# A minibinder against a DUF559 domain-containing protein

The surface covered by the binder combined aliphatic side chains from several target helices with an N-terminal loop bearing tyrosines and a scattering of charged residues. It belonged to a DUF559 domain-containing protein from Candidatus Andersenbacteria.

Target sequence: MPYVYTRKDIQEIRSTLRKRMTVPELVFWTAVRDRKLKGYKFRRQYSVGRYVVDFYCSQARLGIEIDGESHFVDDQKEYDNVRGEYISALGIKVLRYTNEEIMKNLNGVLQDIGTHLP

Starting binder, a helical protein of 71 residues: MSKEEAEEFRKFANDFYERRLKLSAKEIEEAIKRLEKAMKLMEEKGFDEADYIIALALYLYALDRLERLRQ

Here is the predicted structure of the unmutated complex.
């Protein structure tokens, strides 16, 4: 039988949305929290030096970022390059998915992430 | 849910999320009704958990949005 979310679960989701986690981020988090993706633990808002990654799995050294519409102006490109090189130098791979990919193809996103989890 | 029903839901869900800040209170009310119907259909016919999470998150977002728009 399908699982239905409890009243407590619903109130937690409402609280999370009000703390400015986006709907796509909440959808992704709900799908991976509590080791639901192949038994791996993901953490939210993980600090890597001075940078923060949206979601992180330490067992696989894998970061996940969920981006809205692209806003790649030139100054943002330089910041993103420096950040990416720093994180990569620590042996952390970062996968990026769009809001649309989460909302329209969550299972495909999870499957793709799964190919990076040993 | 059939594959066709799931695809229609996902398109609706993405379109609603993309336009969420531009929708009138009436349009949001219509979306809430559609989300309730989708979740009920999922519960009756079986569902992919991913689609149910999306429907539930959007439903709760829409209720909160409507509350803010009403006054």
């Amino acid at each position: 039988m399908p699982y239905v979310y409890t009243r407590k679960d619903i109130q937690e989701i409402r609280s999370t949305l009000r703390k400015r986690m986006t709907v796509p981020e909440l959808v992704f988090w709900t799908a991976v929290r509590d080791r639901k993706l192949k038994g791996y633990k993901f953490r939210r808002q993980y600090s890597v030096g001075r940078y923060v990654v949206d979601f992180y799995c330490s067992q696989a050294r894998l970061g996940i970022e969920i981006d809205g519409e692209s806003h790649f102006v030139d100054d943002q490109k330089e910041y993103d390059n420096v950040r990416g090189e720093y994180i990569s130098a620590l042996g952390i791979k970062v996968l990026r998915y769009t809001n649309e990919e989460i909302m329209k193809n969550l299972n495909g996103v999870l499957q793709d992430i799964g190919t990076h989890l040993p | 849910m059939s594959k066709e029903e799931a695809e229609e839901f996902r398109k609706f869900a993405n379109d609603f999320y993309e336009r969420r800040l531009k929708l009138s209170a009436k349009e949001i009310e219509e979306a809430i009704k559609r989300l309730e119907k989708a979740m009920k259909l999922m519960e009756e016919k079986g569902f992919d958990e991913a689609d149910y999470i999306i429907a539930l998150a959007l439903y709760l977002y829409a209720l909160d949005r409507l509350e803010r728009l009403r006054q």

Binding was never measured; all structures and outcomes here are computed predictions. Each step mutated the best design so far, called the baseline, and was compared with it.

1. A57Y, in the binder's third helix, ranked far worse. The small alanine had lain lightly against target Leu17, Val23, Leu26 and Val27, and with tyrosine the binder could no longer be placed reliably. The ring was probably too large for this hydrophobic recess.

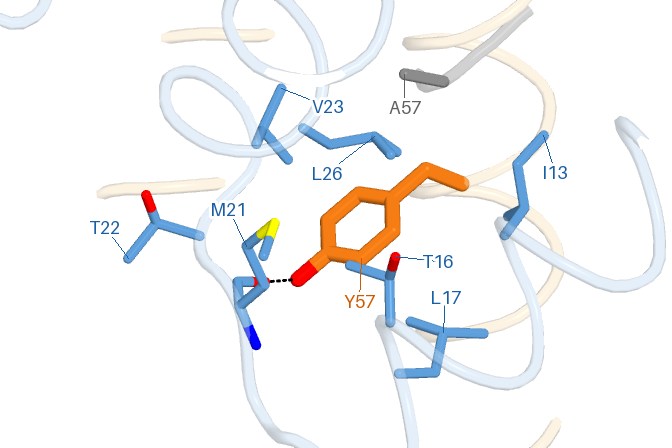
A57Y is shown with the old side chain in gray, the new one in orange and target residues, including Leu17, Val23 and Leu26, in blue. Each close-up shows one of several predicted models, with close polar atoms joined by dashes; some don't hold up in repeat predictions, and the text doesn't count them.

2. L63F, further along that helix, left the ranking about the same. Leucine had only grazed target Arg14, and phenylalanine found no lasting partner, so the added hydrophobic surface apparently went unused. The starting design remained the baseline.

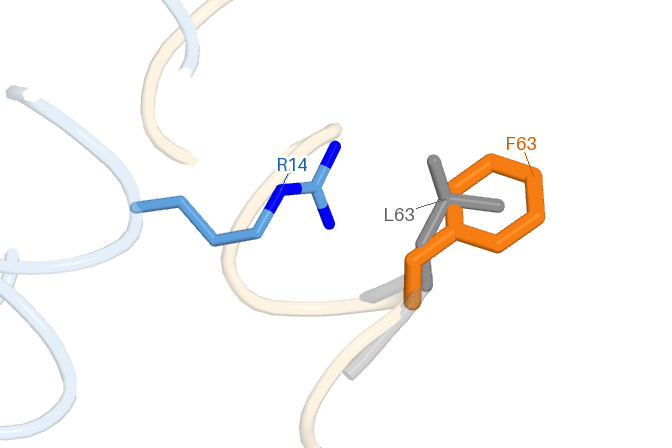
L63F is shown beside target Arg14.

3. N14F+E43D+E49Y+L58I produced no appreciable change and was set aside. In the first helix, Phe14 added target Met103 to the asparagine's contacts with Glu100 and Lys104. In the third, Tyr49 gave up a salt bridge to target Lys36, and Ile58 drew back from target Val23 and Met103. Binder Asp43 stayed peripheral. Opposing effects may have cancelled.

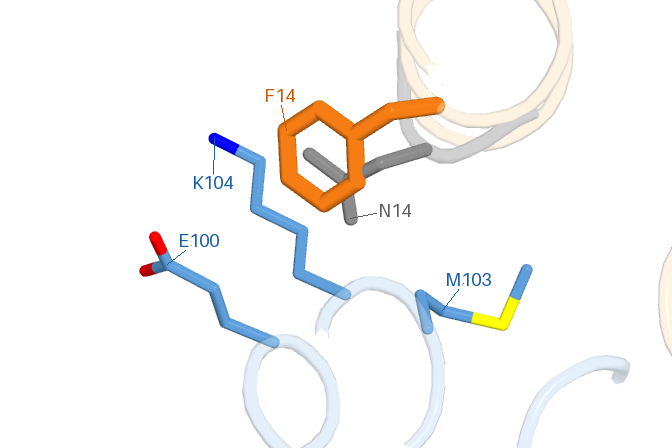
N14F appears with target Glu100, Met103 and Lys104.

4. E43D alone, in the second helix, gave a predicted loss. Glutamate had brushed target Pro2 and Val4, whereas the shorter aspartate brushed Pro2 and Tyr3. Binder Ile53 also lost its packing against target Tyr5, which may have mattered more than these faint local contacts.

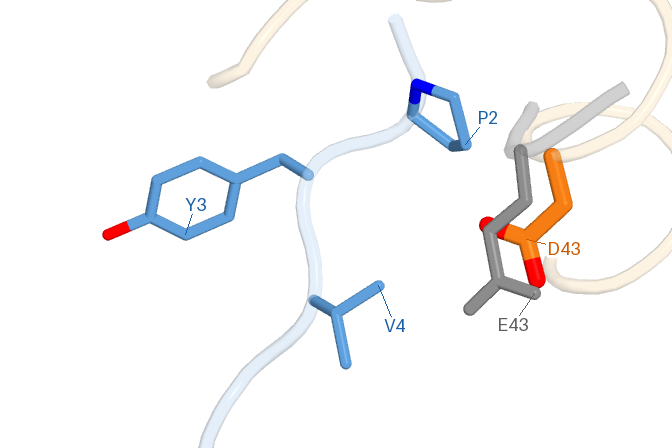
E43D is drawn with target Pro2, Tyr3 and Val4.

5. D48P, in the loop before the third helix, ranked better and became the baseline. Aspartate's hydrogen bond to target Asn107 gave way to a glancing contact with Tyr3. Elsewhere, binder Glu49, Ile53 and Leu56 gained packing against target Tyr3, Leu106 and Ile10, respectively, while binder Arg10 and Asn14 loosened around target Lys104. Proline restricts the backbone and may have seated the third helix more favorably.

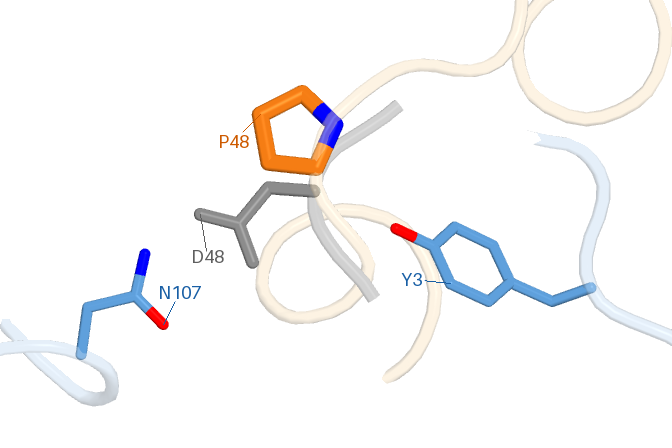
D48P is shown with target Tyr3 and Asn107.

6. N14W ranked level with the new baseline and was not retained. Where asparagine had just reached target Lys104, the indole spread over Asn99, Glu100, Met103 and Lys104. Binder Met42 and Leu58 also gained contacts, but binder Tyr17 lost its packing with target Met103, as did Ile53 with target Leu106, possibly offsetting the additions.

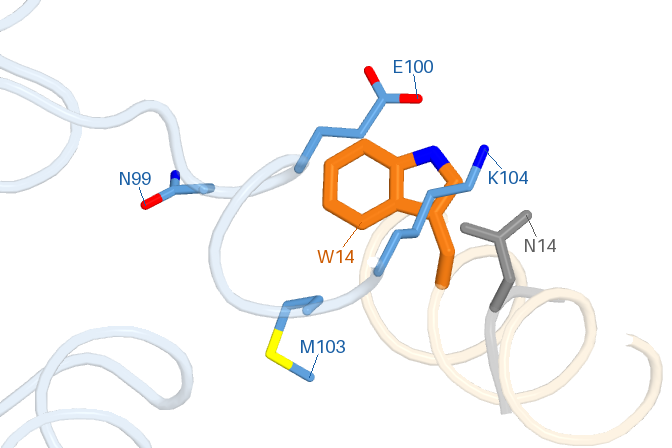
N14W appears with target Asn99, Glu100, Met103 and Lys104.

7. A large predicted loss followed F47A+P48K+I53V+L63N. The binder loop lost both its proline and the backbone hydrogen bond from position 47 to target Tyr3. Val53 kept isoleucine's packing with target Val27, Thr30 and Leu106 but not Ala31, and Asn63 lacked leucine's faint contact with target Arg14. A disturbed loop and thinner packing were both plausible causes, though neither was isolated.

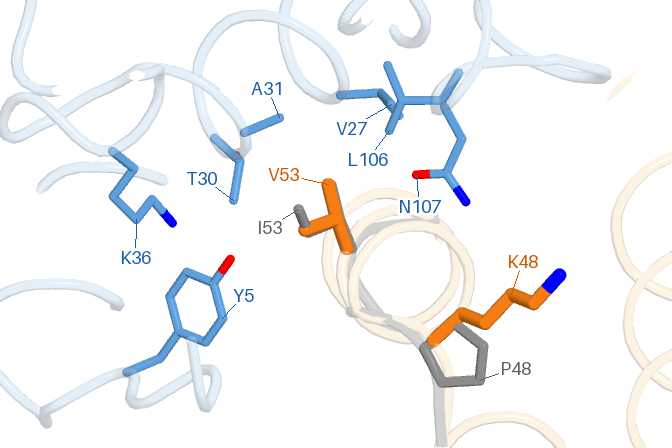
I53V and P48K are shown with target residues including Val27, Thr30, Ala31, Leu106 and Asn107.

8. Y17F+E43D+E49S+L60P ranked worse. Binder Phe17 still covered target Val23, Pro24 and Met103, and Asp43 merely skimmed target Val4. Ser49 lost everything glutamate had supplied: packing with target Tyr3, a hydrogen bond to Tyr5 and the salt bridge to Lys36. Binder Pro60 still met target Ile13 and Arg14, but proline tends to distort a helix. Any of the mutations could have contributed.

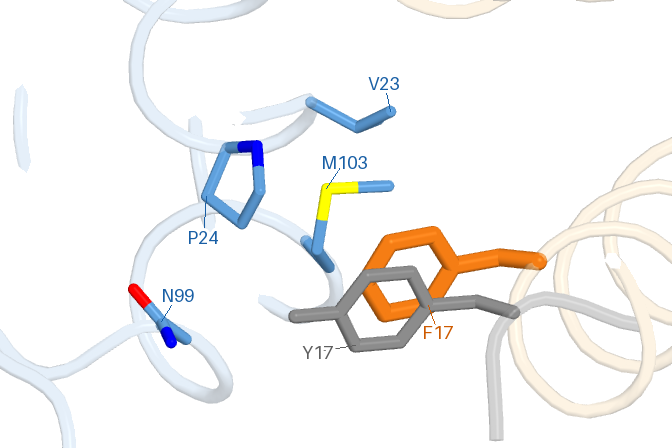
Y17F is drawn with target Val23, Pro24, Asn99 and Met103.

9. E43Y+F47K+E49A+Y52D brought a predicted loss. Binder position 43 had no stable partner before or after. Lys47 lost the backbone hydrogen bond to target Tyr3, Ala49 forfeited glutamate's contacts, and Asp52 scarcely reached target Tyr5, against which the tyrosine had rested. Together these suggested a poorer fit to the target's N-terminal loop.

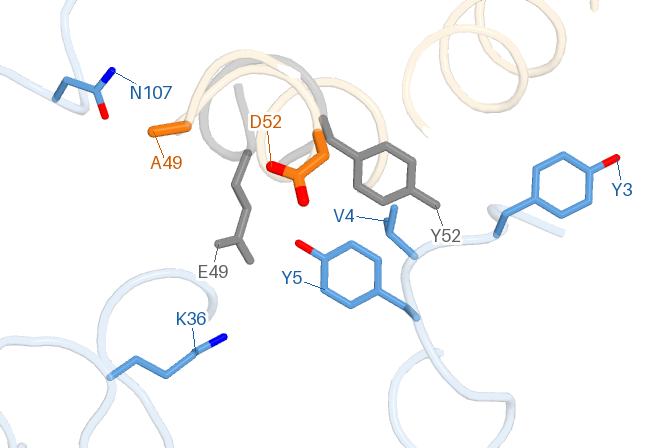
E49A and Y52D appear with target residues including Tyr3, Tyr5 and Lys36.

10. D15S, in the first helix, was essentially neutral and was not carried forward. Neither aspartate nor serine engaged the target consistently, so this charge seemed to matter little to recognition.

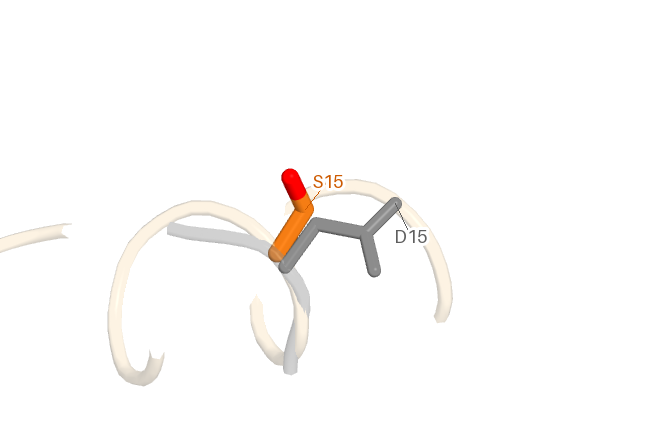
D15S is shown with no target residue near enough to draw.

11. K3P+F47G+I54V+A57V yielded a predicted gain and became the baseline. Val57 extended alanine's packing with target Leu26 to Val27, while position 54 exchanged target Val27 and Met103 for Leu106. Binder Gly47 kept the backbone hydrogen bond to target Tyr3, binder Pro3 made no lasting contact, and binder Arg10 and Asn14 returned to target Lys104. Redistributing aliphatic bulk may have improved the fit, but no single mutation could be credited.

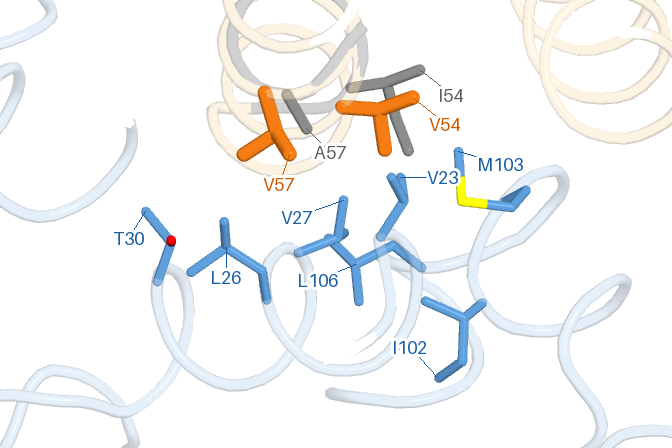
A57V and I54V are shown with target residues including Leu26, Val27, Met103 and Leu106.

12. With Y61W, in the third helix, the ranking hardly moved, and tyrosine stayed. Both rings lay against target Leu17 and Val23. The larger indole recruited no new partner, suggesting that tyrosine already covered this patch adequately.

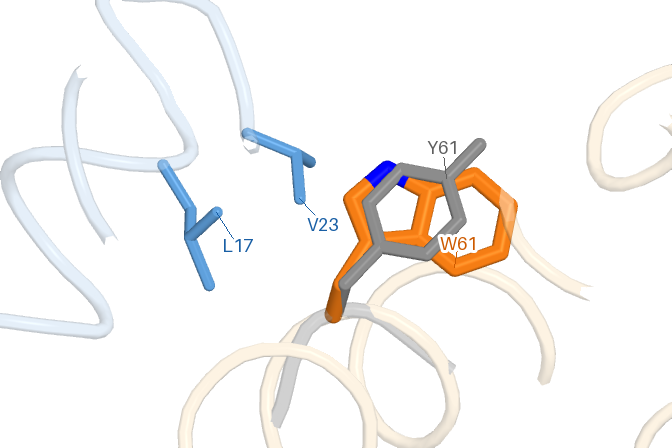
Y61W appears beside target Leu17 and Val23.

13. Y17W+V57N+L60V+D64G ranked far worse. Binder Trp17 and Val60 kept their predecessors' partners. Asn57 formed a hydrogen bond to target Thr30 but placed an amide among Ile13, Leu26 and Val27, where shedding water was probably costly. Gly64 removed the salt bridges to target Arg14 and Arg18 and may also have destabilized the third helix. These effects could not be separated.

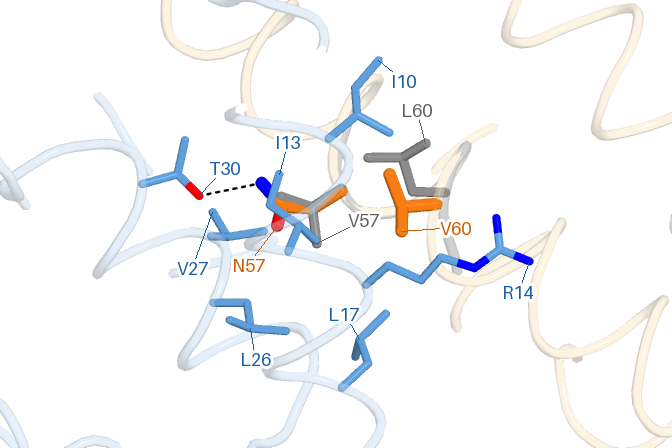
V57N and L60V are drawn with target residues including Ile10, Ile13, Leu26, Val27 and Thr30.

14. N14W, now made on the baseline from step 11, ranked better and was kept. Asparagine had met target Met103 and Lys104; tryptophan added Asn99 and Glu100, its broad face being suited to the methylene groups of polar side chains. Unlike in step 6, binder Tyr17 and Ile53 kept their packing, and binder Glu18 ceased to lie near the similarly charged target Glu100. Either difference might explain why the outcome depended on the background.

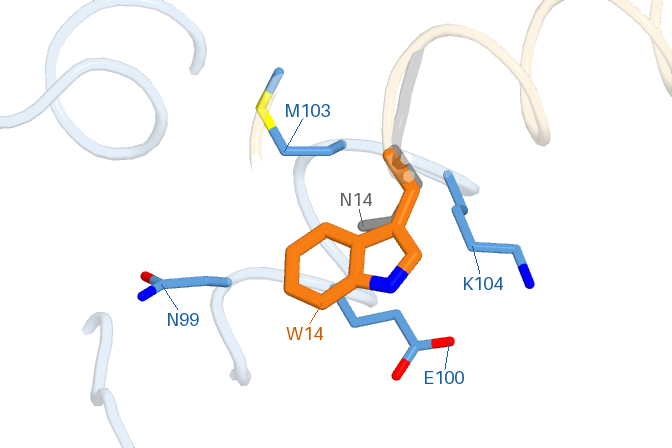
N14W is shown among target Asn99, Glu100, Met103 and Lys104.

15. L56I, in the third helix, resulted in a predicted loss. Leucine had spanned target Tyr5, Ile10 and Ile13, but isoleucine no longer packed against Ile13. Since the isomers have nearly equal volume, the position of the branch probably made the difference.

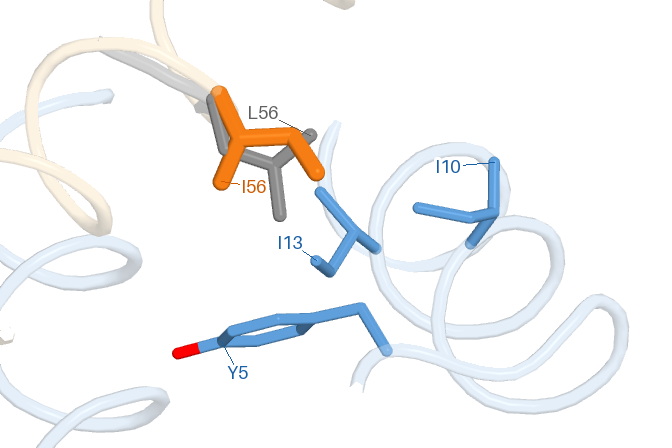
L56I appears with target Tyr5, Ile10 and Ile13.

16. A50P made little difference to the ranking and was dropped. Proline added target Leu110 to alanine's contacts with Leu106 and Asn107, while binder Ile53 lost its packing with target Leu106. The site lay in the first turn of the third helix, where proline is generally tolerated.

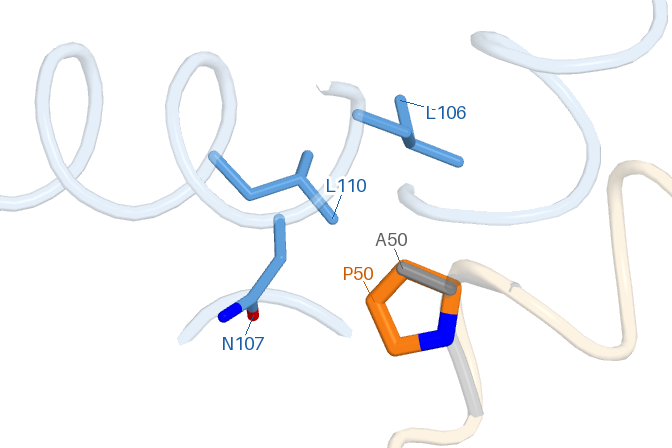
A50P is drawn with target Leu106, Asn107 and Leu110.

17. R10V, in the first helix, gave neither a predicted gain nor a loss, and arginine remained. Both side chains rested against target Lys104, implying that this contact needed some aliphatic surface rather than a charge.

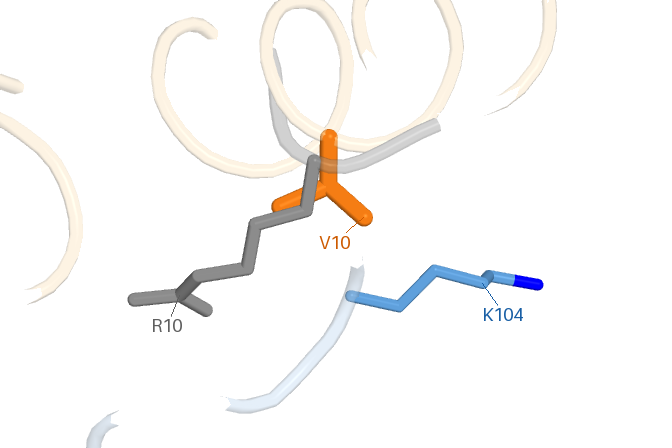
R10V is shown beside target Lys104.

18. V54F caused a large predicted loss. Valine had sat against target Leu106, whereas the ring met Met103. Binder Arg10 and Trp14 lost packing with target Lys104 and Asn99, respectively, and binder Met42 lost its backbone hydrogen bond to target Tyr3, although Glu67 gained a salt bridge to target Arg18. Such scattered changes suggested that the extra bulk had shifted the whole binder.

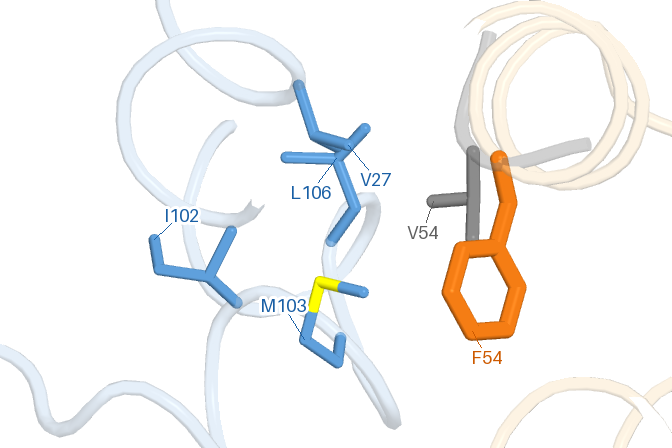
V54F appears with target Val27, Ile102, Met103 and Leu106.

19. G47S, in the binder loop, ranked on a par with the baseline and was not adopted. Serine preserved glycine's backbone hydrogen bond to target Tyr3 and added a side-chain bond to the same residue. Competition from water may have left that addition worth little.

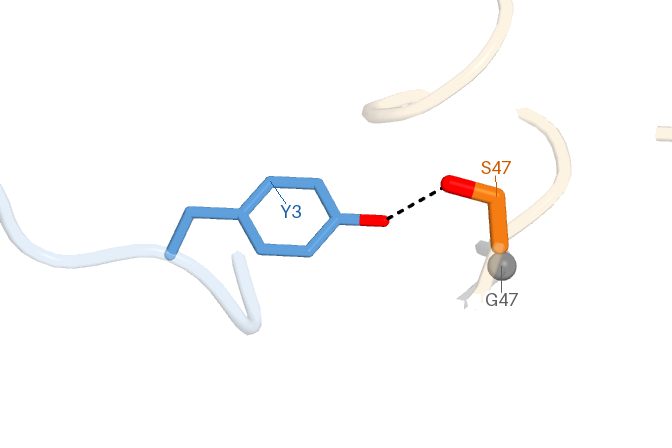
G47S is shown with target Tyr3.

The best design was that of step 14, which carried K3P+N14W+F47G+D48P+I54V+A57V. It ranked far better than the start, and its interface was predicted with confidence.

Final sequence: MSPEEAEEFRKFAWDFYERRLKLSAKEIEEAIKRLEKAMKLMEEKGGPEADYIVALVLYLYALDRLERLRQ

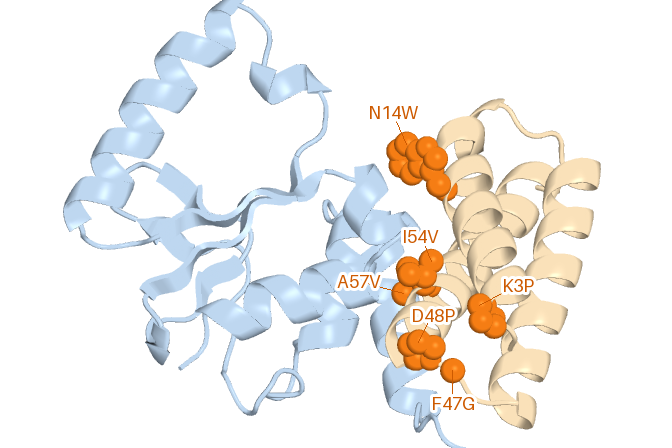
The whole final complex is shown with the target in pale blue, the binder in pale orange and the side chains that differ from the start as orange spheres.

The predictions favored a closely fitted aliphatic face on the binder's third helix. Ile53, Val54 and Val57 together covered target Leu26, Val27, Thr30 and Leu106, while binder Leu56 and Leu60 met target Ile10 and Ile13. Aromatic rings suited the flanks: binder Tyr17 and Tyr61 near target Val23 and, depending on the background, Trp14 over target Asn99, Glu100, Met103 and Lys104.

The favored designs also had proline at binder position 48, a backbone hydrogen bond from position 47 to target Tyr3, and Tyr52 against target Tyr5. Their acidic residues met basic ones, binder Glu49 pairing with target Lys36 and binder Asp64 with target Arg14 and Arg18. Apart from the proline, support for these features came from combined mutations.

The clearest things to avoid were large rings at binder positions 54 and 57, followed by isoleucine at 56 and aspartate at 43. A polar residue at 57 and proline at 60 were suspect but never isolated. Extra contacts alone did not ensure a predicted gain; they appeared most useful when the third helix kept its fit.